# Side-chain swaps in a minibinder for a MarR-family regulator

The target is a putative MarR-family transcriptional regulator from Actinomycetes.

Target sequence: MRRFQRQLKLLYRRVRRERPATEGRPLTDLQMLAALDRAAEPLRPSELADELDMARSNVASTLRSLEADGLIERRGDPTDGRKAFITISDSGRRMVTVARRGWLAWLQHAIDDELTAEEQDILLRAADLMQRLSELPESAALPR

Starting binder: YEEEFEALVLQGMTTDSPRIARDAVRRIVRLFRRYPELARDPRAALAYLTVVGGLIEAEESSS

In silico complex, binder last:
């Protein structure tokens, strides 16, 4: 079990090094843009902080940077910026699309080049086993 | 369902929060249950395992 967890962490770190072509933007920027892209409604900065489990000062700083680069827009009360709603711009949406596709494209390339069809099947079986175990009912106290 | 899966992978890859990473993993598992053809895709399986690796790392870093 510990070896398997270690290998999963190593895989994560390796894939994460294949940064999407987002012009060197910090992952925090992509995280925030992605949250805005998937939101059904415009979000206030406080709602975004809660959704991302981020400190409000960090959210405010990131939003200022993204707004300066035209990746988000503020709408709503022009007299109180704290009451503004945040939406992603067309440029921001394009950057999220690049980020999403880049990691998955890298994974597809790695699978196609490095794994045989049999090894891919092993990978699928492992994922299926983990899903099956994740769906077990919670243990009750063991009757005798 | 492809766009939702891609968004969940991005969520798991960009967060350092255990809560956000767990949410991504849970929602991916639900997608695999609802769409078995996604669960049979080796790319999706590997992406899922990668996000799980990120969750393990986030939980260890937060303690």
């Amino acid at each position: 079990m510990r070896r398997f967890q270690r290998q999963l962490k190593l895989l994560y770190r390796r894939v994460r090094r294949e940064r999407p072509a987002t012009e060197g933007r910090p992952l925090t920027d992509l995280q925030m843009l992605a949250a805005l892209d998937r939101a059904a409604e415009p979000l206030r900065p406080s709602e975004l902080a809660d959704e991302l489990d981020m400190a409000r000062s960090n959210v405010a700083s990131t939003l200022r940077s993204l707004e300066a680069d035209g990746l988000i827009e503020r709408r709503g009360d022009p007299t109180d910026g704290r009451k503004a709603f945040i939406t992603i711009s067309d440029s921001g949406r394009r950057m999220v699309t690049v980020a999403r596709r880049g990691w998955l494209a890298w994974l597809q390339h790695a699978i196609d080049d490095e794994l045989t069809a049999e090894e891919q099947d092993i990978l699928l079986r492992a994922a299926d086993l983990m899903q099956r175990l994740s769906e077990l009912p919670e243990s009750a106290a063991l009757p005798r | 369902y492809e766009e939702e899966f891609e968004a969940l992978v991005l969520q798991g890859m960009t967060t350092d929060s255990p809560r956000i990473a767990r949410d991504a993993v849970r929602r991916i598992v639900r997608l695999f249950r609802r769409y078995p053809e996604l669960a049979r895709d080796p790319r999706a399986a590997l992406a899922y395992l990668t996000v799980v690796g990120g969750l393990i790392e986030a939980e260890e870093s937060s303690s």

Nothing here is measured in a laboratory: both the structures and the outcomes are computed predictions.

## Step 1: A39F

The binder bearing A39F is predicted to perform like the running best, here the starting design. Alanine in the binder's third helix only grazes the target's L124, whereas phenylalanine reaches A127, M130 and Q131. The added contact brings no clear benefit, and alanine stays.

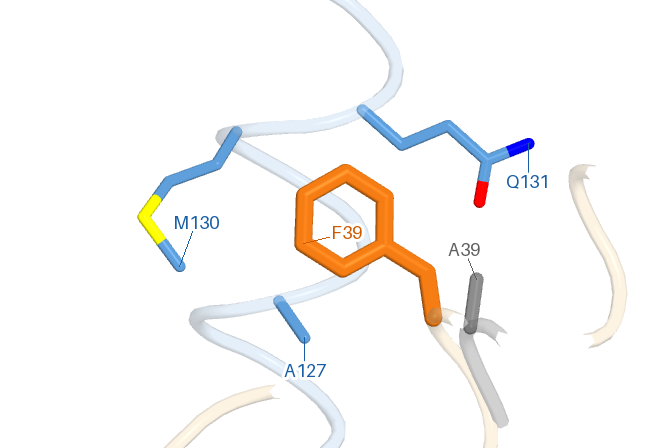
A39F beside A127, M130 and Q131, with the old side chain gray, the new one orange and target residues blue. The close-ups each come from a single predicted structure, whose polar contacts are dashed; a bond that most other predictions lack is treated as absent in the text.

## Step 2: G54I

For recognition of the target, G54I is predicted to be strongly unfavorable. Glycine in the binder's fourth helix just brushes the target's Y12, and with isoleucine the complex cannot be modelled reliably. There may be no room for a branched side chain, so glycine is kept.

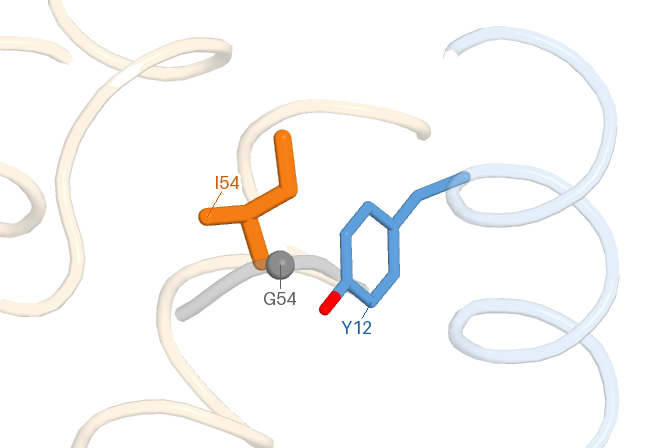
G54I near the target's Y12.

## Step 3: M13Y + I56S

The binder is altered by M13Y + I56S, and its predicted grip loosens greatly. M13, in the first helix, lies against the target's Y12, V15, R16 and W103 and hydrogen-bonds to R16 through the backbone. Tyrosine loses R16, as does the binder's D16. In the fourth helix, serine keeps the target's K9 but gives up isoleucine's contacts with Q5 and L8. Either swap could be responsible, and both are dropped.

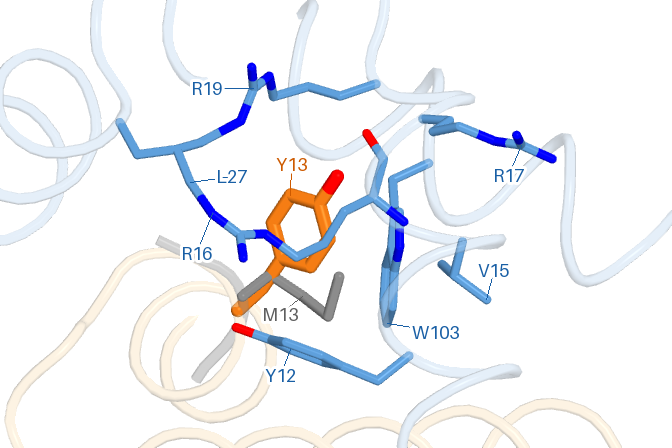
M13Y among target residues including Y12, V15, R16 and W103.

## Step 4: L49M

The L49M variant is predicted to bind the target better. Leucine in the fourth helix touches the target's L8, L123 and M130; methionine leaves L8 and adds A126 and A127. Its longer, flexible chain probably follows this nonpolar surface more closely. The variant becomes the running best.

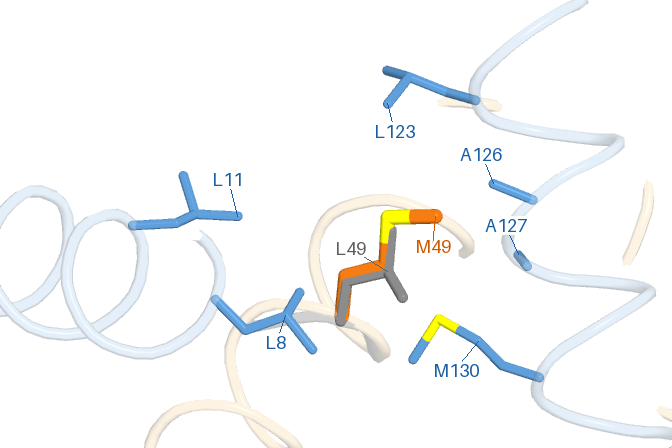
L49M with the target's L8, L123, A126, A127 and M130.

## Step 5: Q11L + E60Y

The binder bearing Q11L + E60Y is predicted to underperform the running best. Position 11, in the first helix, only skims the target's R38 with either side chain. E60, near the binder's C-terminus, forms a salt bridge with the target's K9 that tyrosine cannot replace. The lost charge pair is a plausible cause, though not an isolated one. Neither swap is kept.

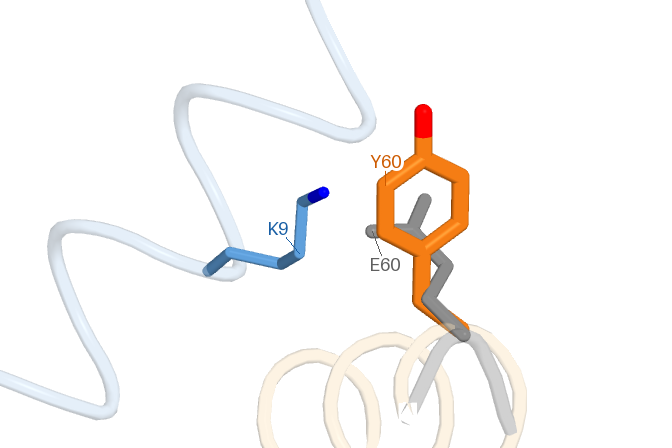
E60Y beside the target's K9.

## Step 6: A7D + R43Q

At this interface, A7D + R43Q is predicted to be favorable. Alanine in the first helix scarcely reaches the target, but aspartate forms salt bridges with its R38 and R100, while the binder's E6 lets go of R100. Early in the fourth helix, glutamine retains arginine's contacts with the target's L104 and Q108 and adds a hydrogen bond to the L104 backbone.

Both swaps make the binder more negative, which may suit this arginine-rich target. Their contributions cannot be separated, and the pair enters the running best.

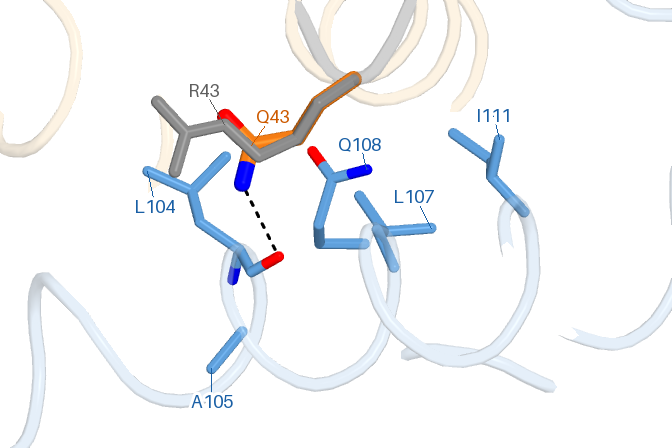
R43Q with the target's L104, L107 and Q108.

## Step 7: I20V + T50A

With I20V + T50A, the binder's modelled grip loosens. Valine in the second helix keeps the target's L52 but loses D53, and alanine in the fourth keeps L11 and V15 but loses Y12. Both side chains shrink, so thinner packing at either site may explain the result. The pair is set aside.

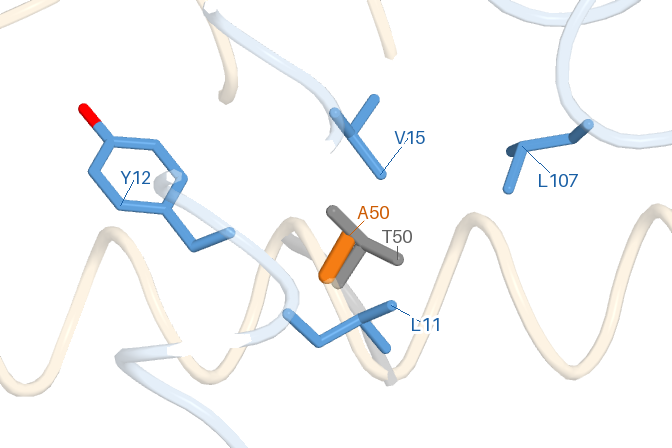
T50A facing the target's L11, Y12 and V15.

## Step 8: M13W

The M13W variant is expected to bind the target worse. Tryptophan keeps the backbone bond to the target's R16 and reaches L104 and L107, but no longer rests against R16. Nearby, the binder's V9 loses the target's L104, and L10 loses A99. The bulky ring seems to unsettle the first helix, and methionine stays.

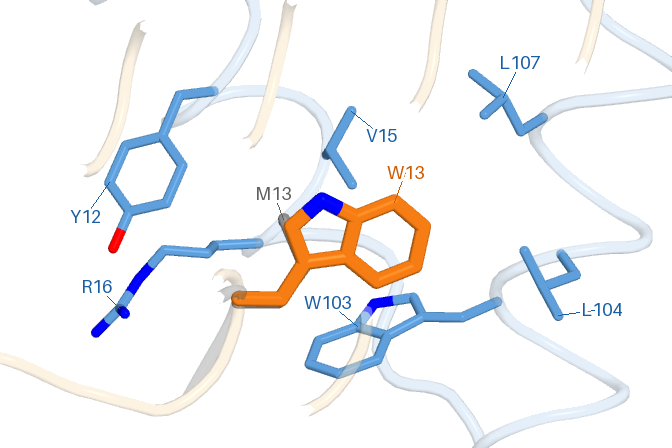
M13W among the target's Y12, V15, R16, W103, L104 and L107.

## Step 9: E6A + M13L

The binder bearing E6A + M13L is predicted to match the running best. In the first helix, alanine touches the target's R100 where glutamate touched L104. Leucine preserves methionine's contacts with Y12, V15 and W103 and the backbone bond to R16. The salt bridge from the binder's D16 to R16 disappears without evident cost. An aliphatic replacement seems tolerable at position 13, but neither swap is adopted.

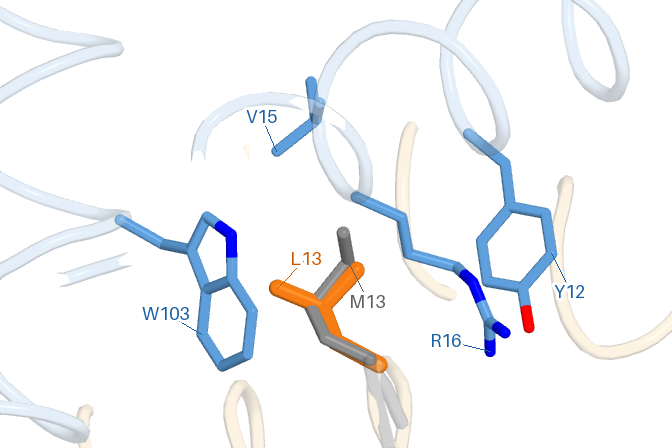
M13L with the target's Y12, V15, R16 and W103.

## Step 10: L46Y

Toward this target, L46Y is computed to be highly unfavorable. Leucine in the fourth helix nestles among the target's L107, I111 and L123. Tyrosine loses L107, extends toward L115 and hydrogen-bonds to the Q120 backbone. The new bond apparently cannot compensate for a poor fit in this hydrophobic pocket, so leucine remains.

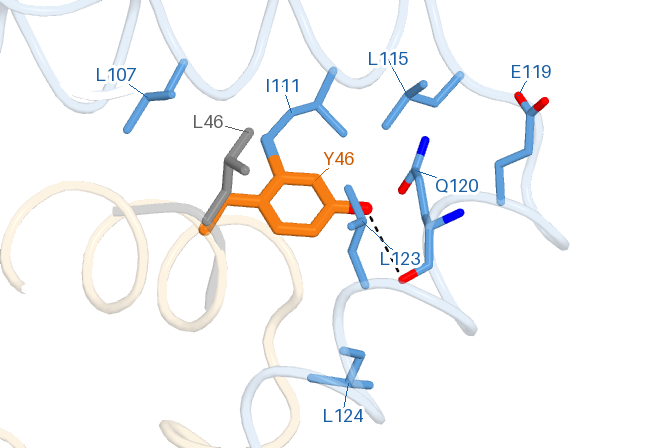
L46Y among the target's L107, I111, L115, Q120 and L123.

## Step 11: T15L + R19Y

Altering the binder by T15L + R19Y sharply loosens its predicted grip. Leucine, in the loop after the first helix, settles against the target's Q31, which threonine only brushed. R19, in the second helix, hydrogen-bonds to the target's D50 backbone and lies against D53, whereas tyrosine finds no lasting partner. Removing a positive charge from this acidic stretch may be the cost, though T15L could contribute. Both are discarded.

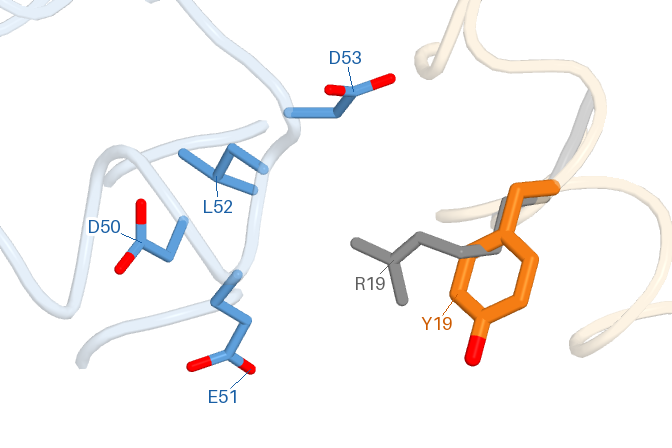
R19Y near the target's D50, E51, L52 and D53.

## Step 12: I56V

The I56V variant is predicted to bind about as well as the running best. Valine keeps the target's K9 but falls short of Q5 and L8, suggesting that those contacts are dispensable with a nonpolar side chain here. Isoleucine is retained.

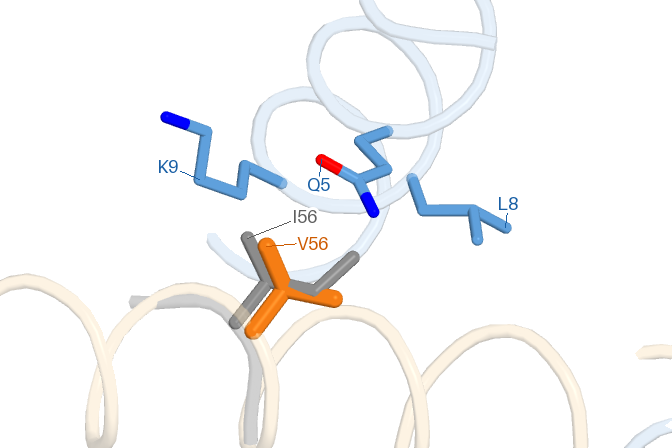
I56V beside the target's Q5, L8 and K9.

## Step 13: M13I + E57Q

The binder bearing M13I + E57Q performs like the running best in the prediction. Isoleucine holds the target's R16 and W103, loses V15, and meets Y12 through a backbone hydrogen bond. In the fourth helix, glutamine replaces the salt bridge to the target's R13 with a hydrogen bond and also touches K9. A neutral polar partner for R13 may suffice. The running best is unchanged.

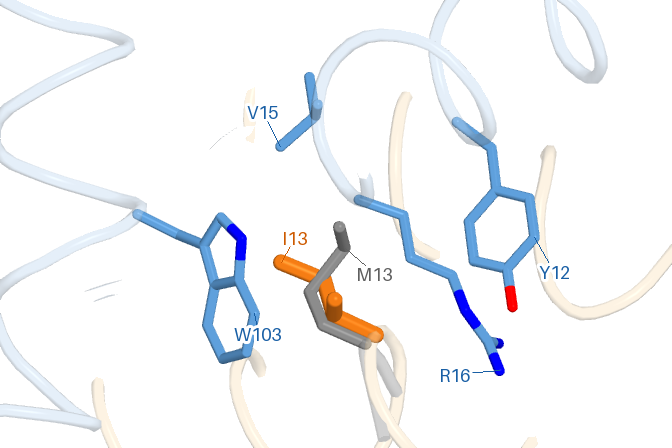
M13I with the target's Y12, V15, R16 and W103.

## Step 14: Y48V

For the modelled complex, Y48V is unfavorable. Tyrosine in the fourth helix covers the target's A127 and M130, while valine makes no persistent contact. The binder's V29, F32 and V52 also lose their contacts along the same target helix. The ring probably supports this whole edge of the interface, and it stays.

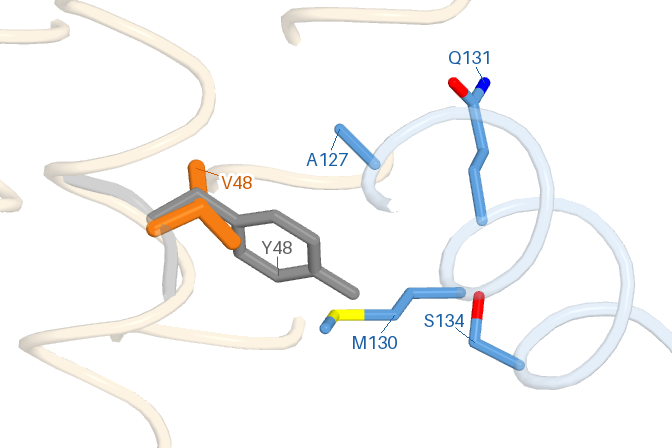
Y48V near the target's A127, M130, Q131 and S134.

## Step 15: T50V

The binder is altered by T50V, and its predicted grip stays about as it was. Valine has nearly threonine's shape and meets the same target residues, L11, Y12 and V15. Shape therefore seems to matter more than the hydroxyl group. Threonine is carried forward.

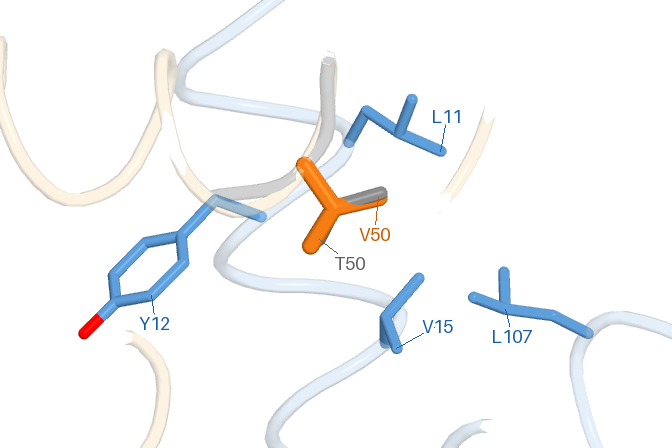
T50V facing the target's L11, Y12 and V15.

## Step 16: Q11T

The Q11T variant is expected to bind the target about as well. Glutamine in the running best leans on the target's R38, which the shorter threonine hardly reaches, and the binder's D16 again loses its salt bridge to R16. Neither interaction appears essential. Glutamine stays.

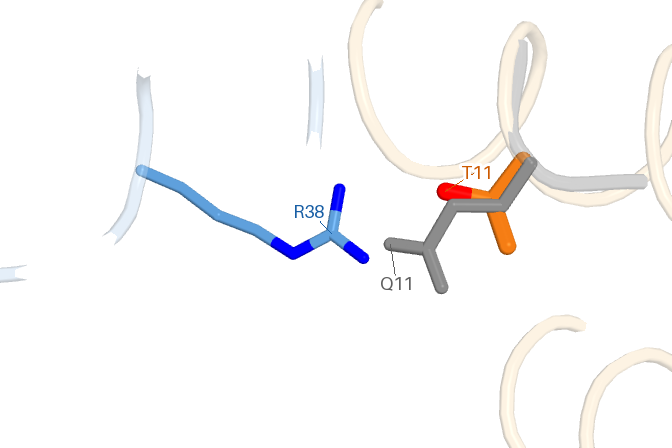
Q11T beside the target's R38.

## Step 17: L46W + T50K

The binder bearing L46W + T50K is predicted to fall far below the running best. No trustworthy arrangement of the complex emerges, so the new contacts are unknown. Tryptophan may overfill the target's L107, I111 and L123 pocket, and lysine may bring a charge against L11 and V15. Either could suffice, and neither is kept.

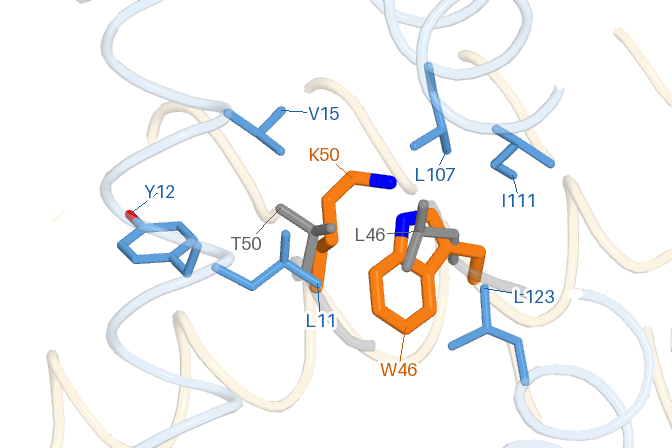
L46W + T50K with the target's L11, Y12, V15, L107, I111 and L123.

## Step 18: I56N

The computed effect of I56N on target binding is unfavorable. Asparagine keeps the target's K9 and loses Q5 and L8, just as the tolerated valine does, so those losses alone do not explain the result. Its polarity or weaker helix-forming tendency may be the difference. Isoleucine remains.

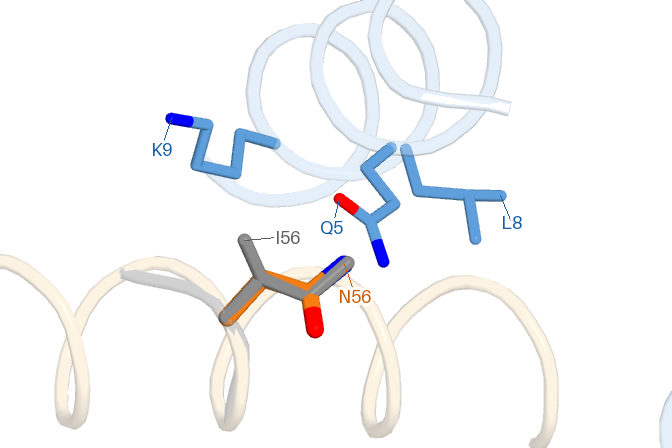
I56N beside the target's Q5, L8 and K9.

## Step 19: D41M + A47Y

With D41M + A47Y, the binder's predicted grip loosens markedly. Loop position 41 has only glancing contact with the target before and after. In the fourth helix, tyrosine presses against the target's L104 and L107, which alanine only skimmed, and hydrogen-bonds to the backbone of W103 and L104. Meanwhile the binder's V9, L10 and M13 lose contacts. The ring may crowd the first helix, although losing an aspartate that could cap the fourth may also matter. Both swaps are dropped.

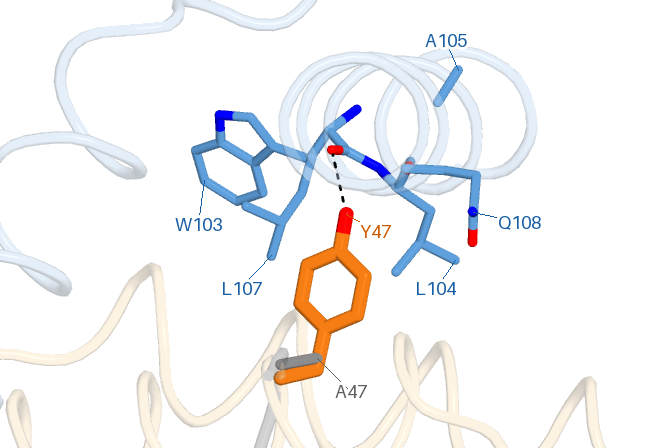
A47Y against the target's W103, L104 and L107.

## The resulting design

The best design overall carries A7D + R43Q + L49M. It is predicted to bind far better than the starting design, with a confidently modelled interface.

Final binder: YEEEFEDLVLQGMTTDSPRIARDAVRRIVRLFRRYPELARDPQAALAYMTVVGGLIEAEESSS

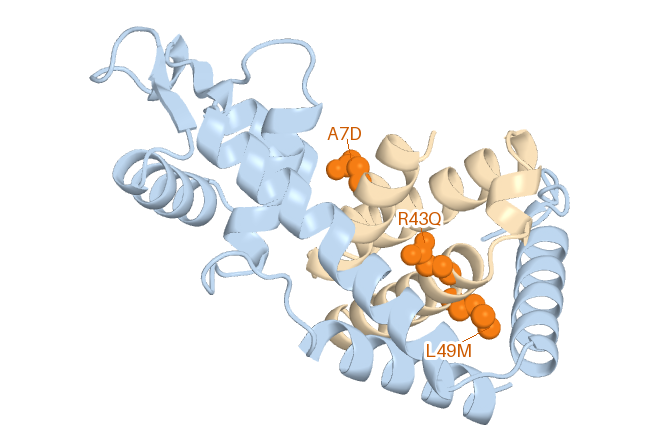
The final complex, with the target pale blue, the binder pale orange and the side chains that differ from the start as orange spheres.

## What this target wants from a binder

The predictions favor a closely fitted, largely nonpolar face on the binder's fourth helix. Leucine at 46 fills the target's L107, I111 and L123 pocket, methionine at 49 lies along L123, A126 and M130, and tyrosine at 48 covers A127 and M130. Threonine or valine suits position 50, and isoleucine or valine suits 56. In the first helix, position 13 favors methionine against the target's W103, with leucine and isoleucine tolerated in paired swaps.

Around this core, the predictions favor complementary polar groups: the binder's D7 facing the target's R38 and R100, together with Q43 bonding to the L104 backbone. Keeping the binder's R19 by the target's D50 and its E60 by K9 also looks prudent, though none of these positions is tested alone.

They disfavor aromatic rings at binder positions 13 and 46, a large branched residue at 54, valine at 48, asparagine at 56 and, less certainly, bulk at 47 or charge at 50. Extra contacts that come at the expense of the existing fit tend to lower predicted binding.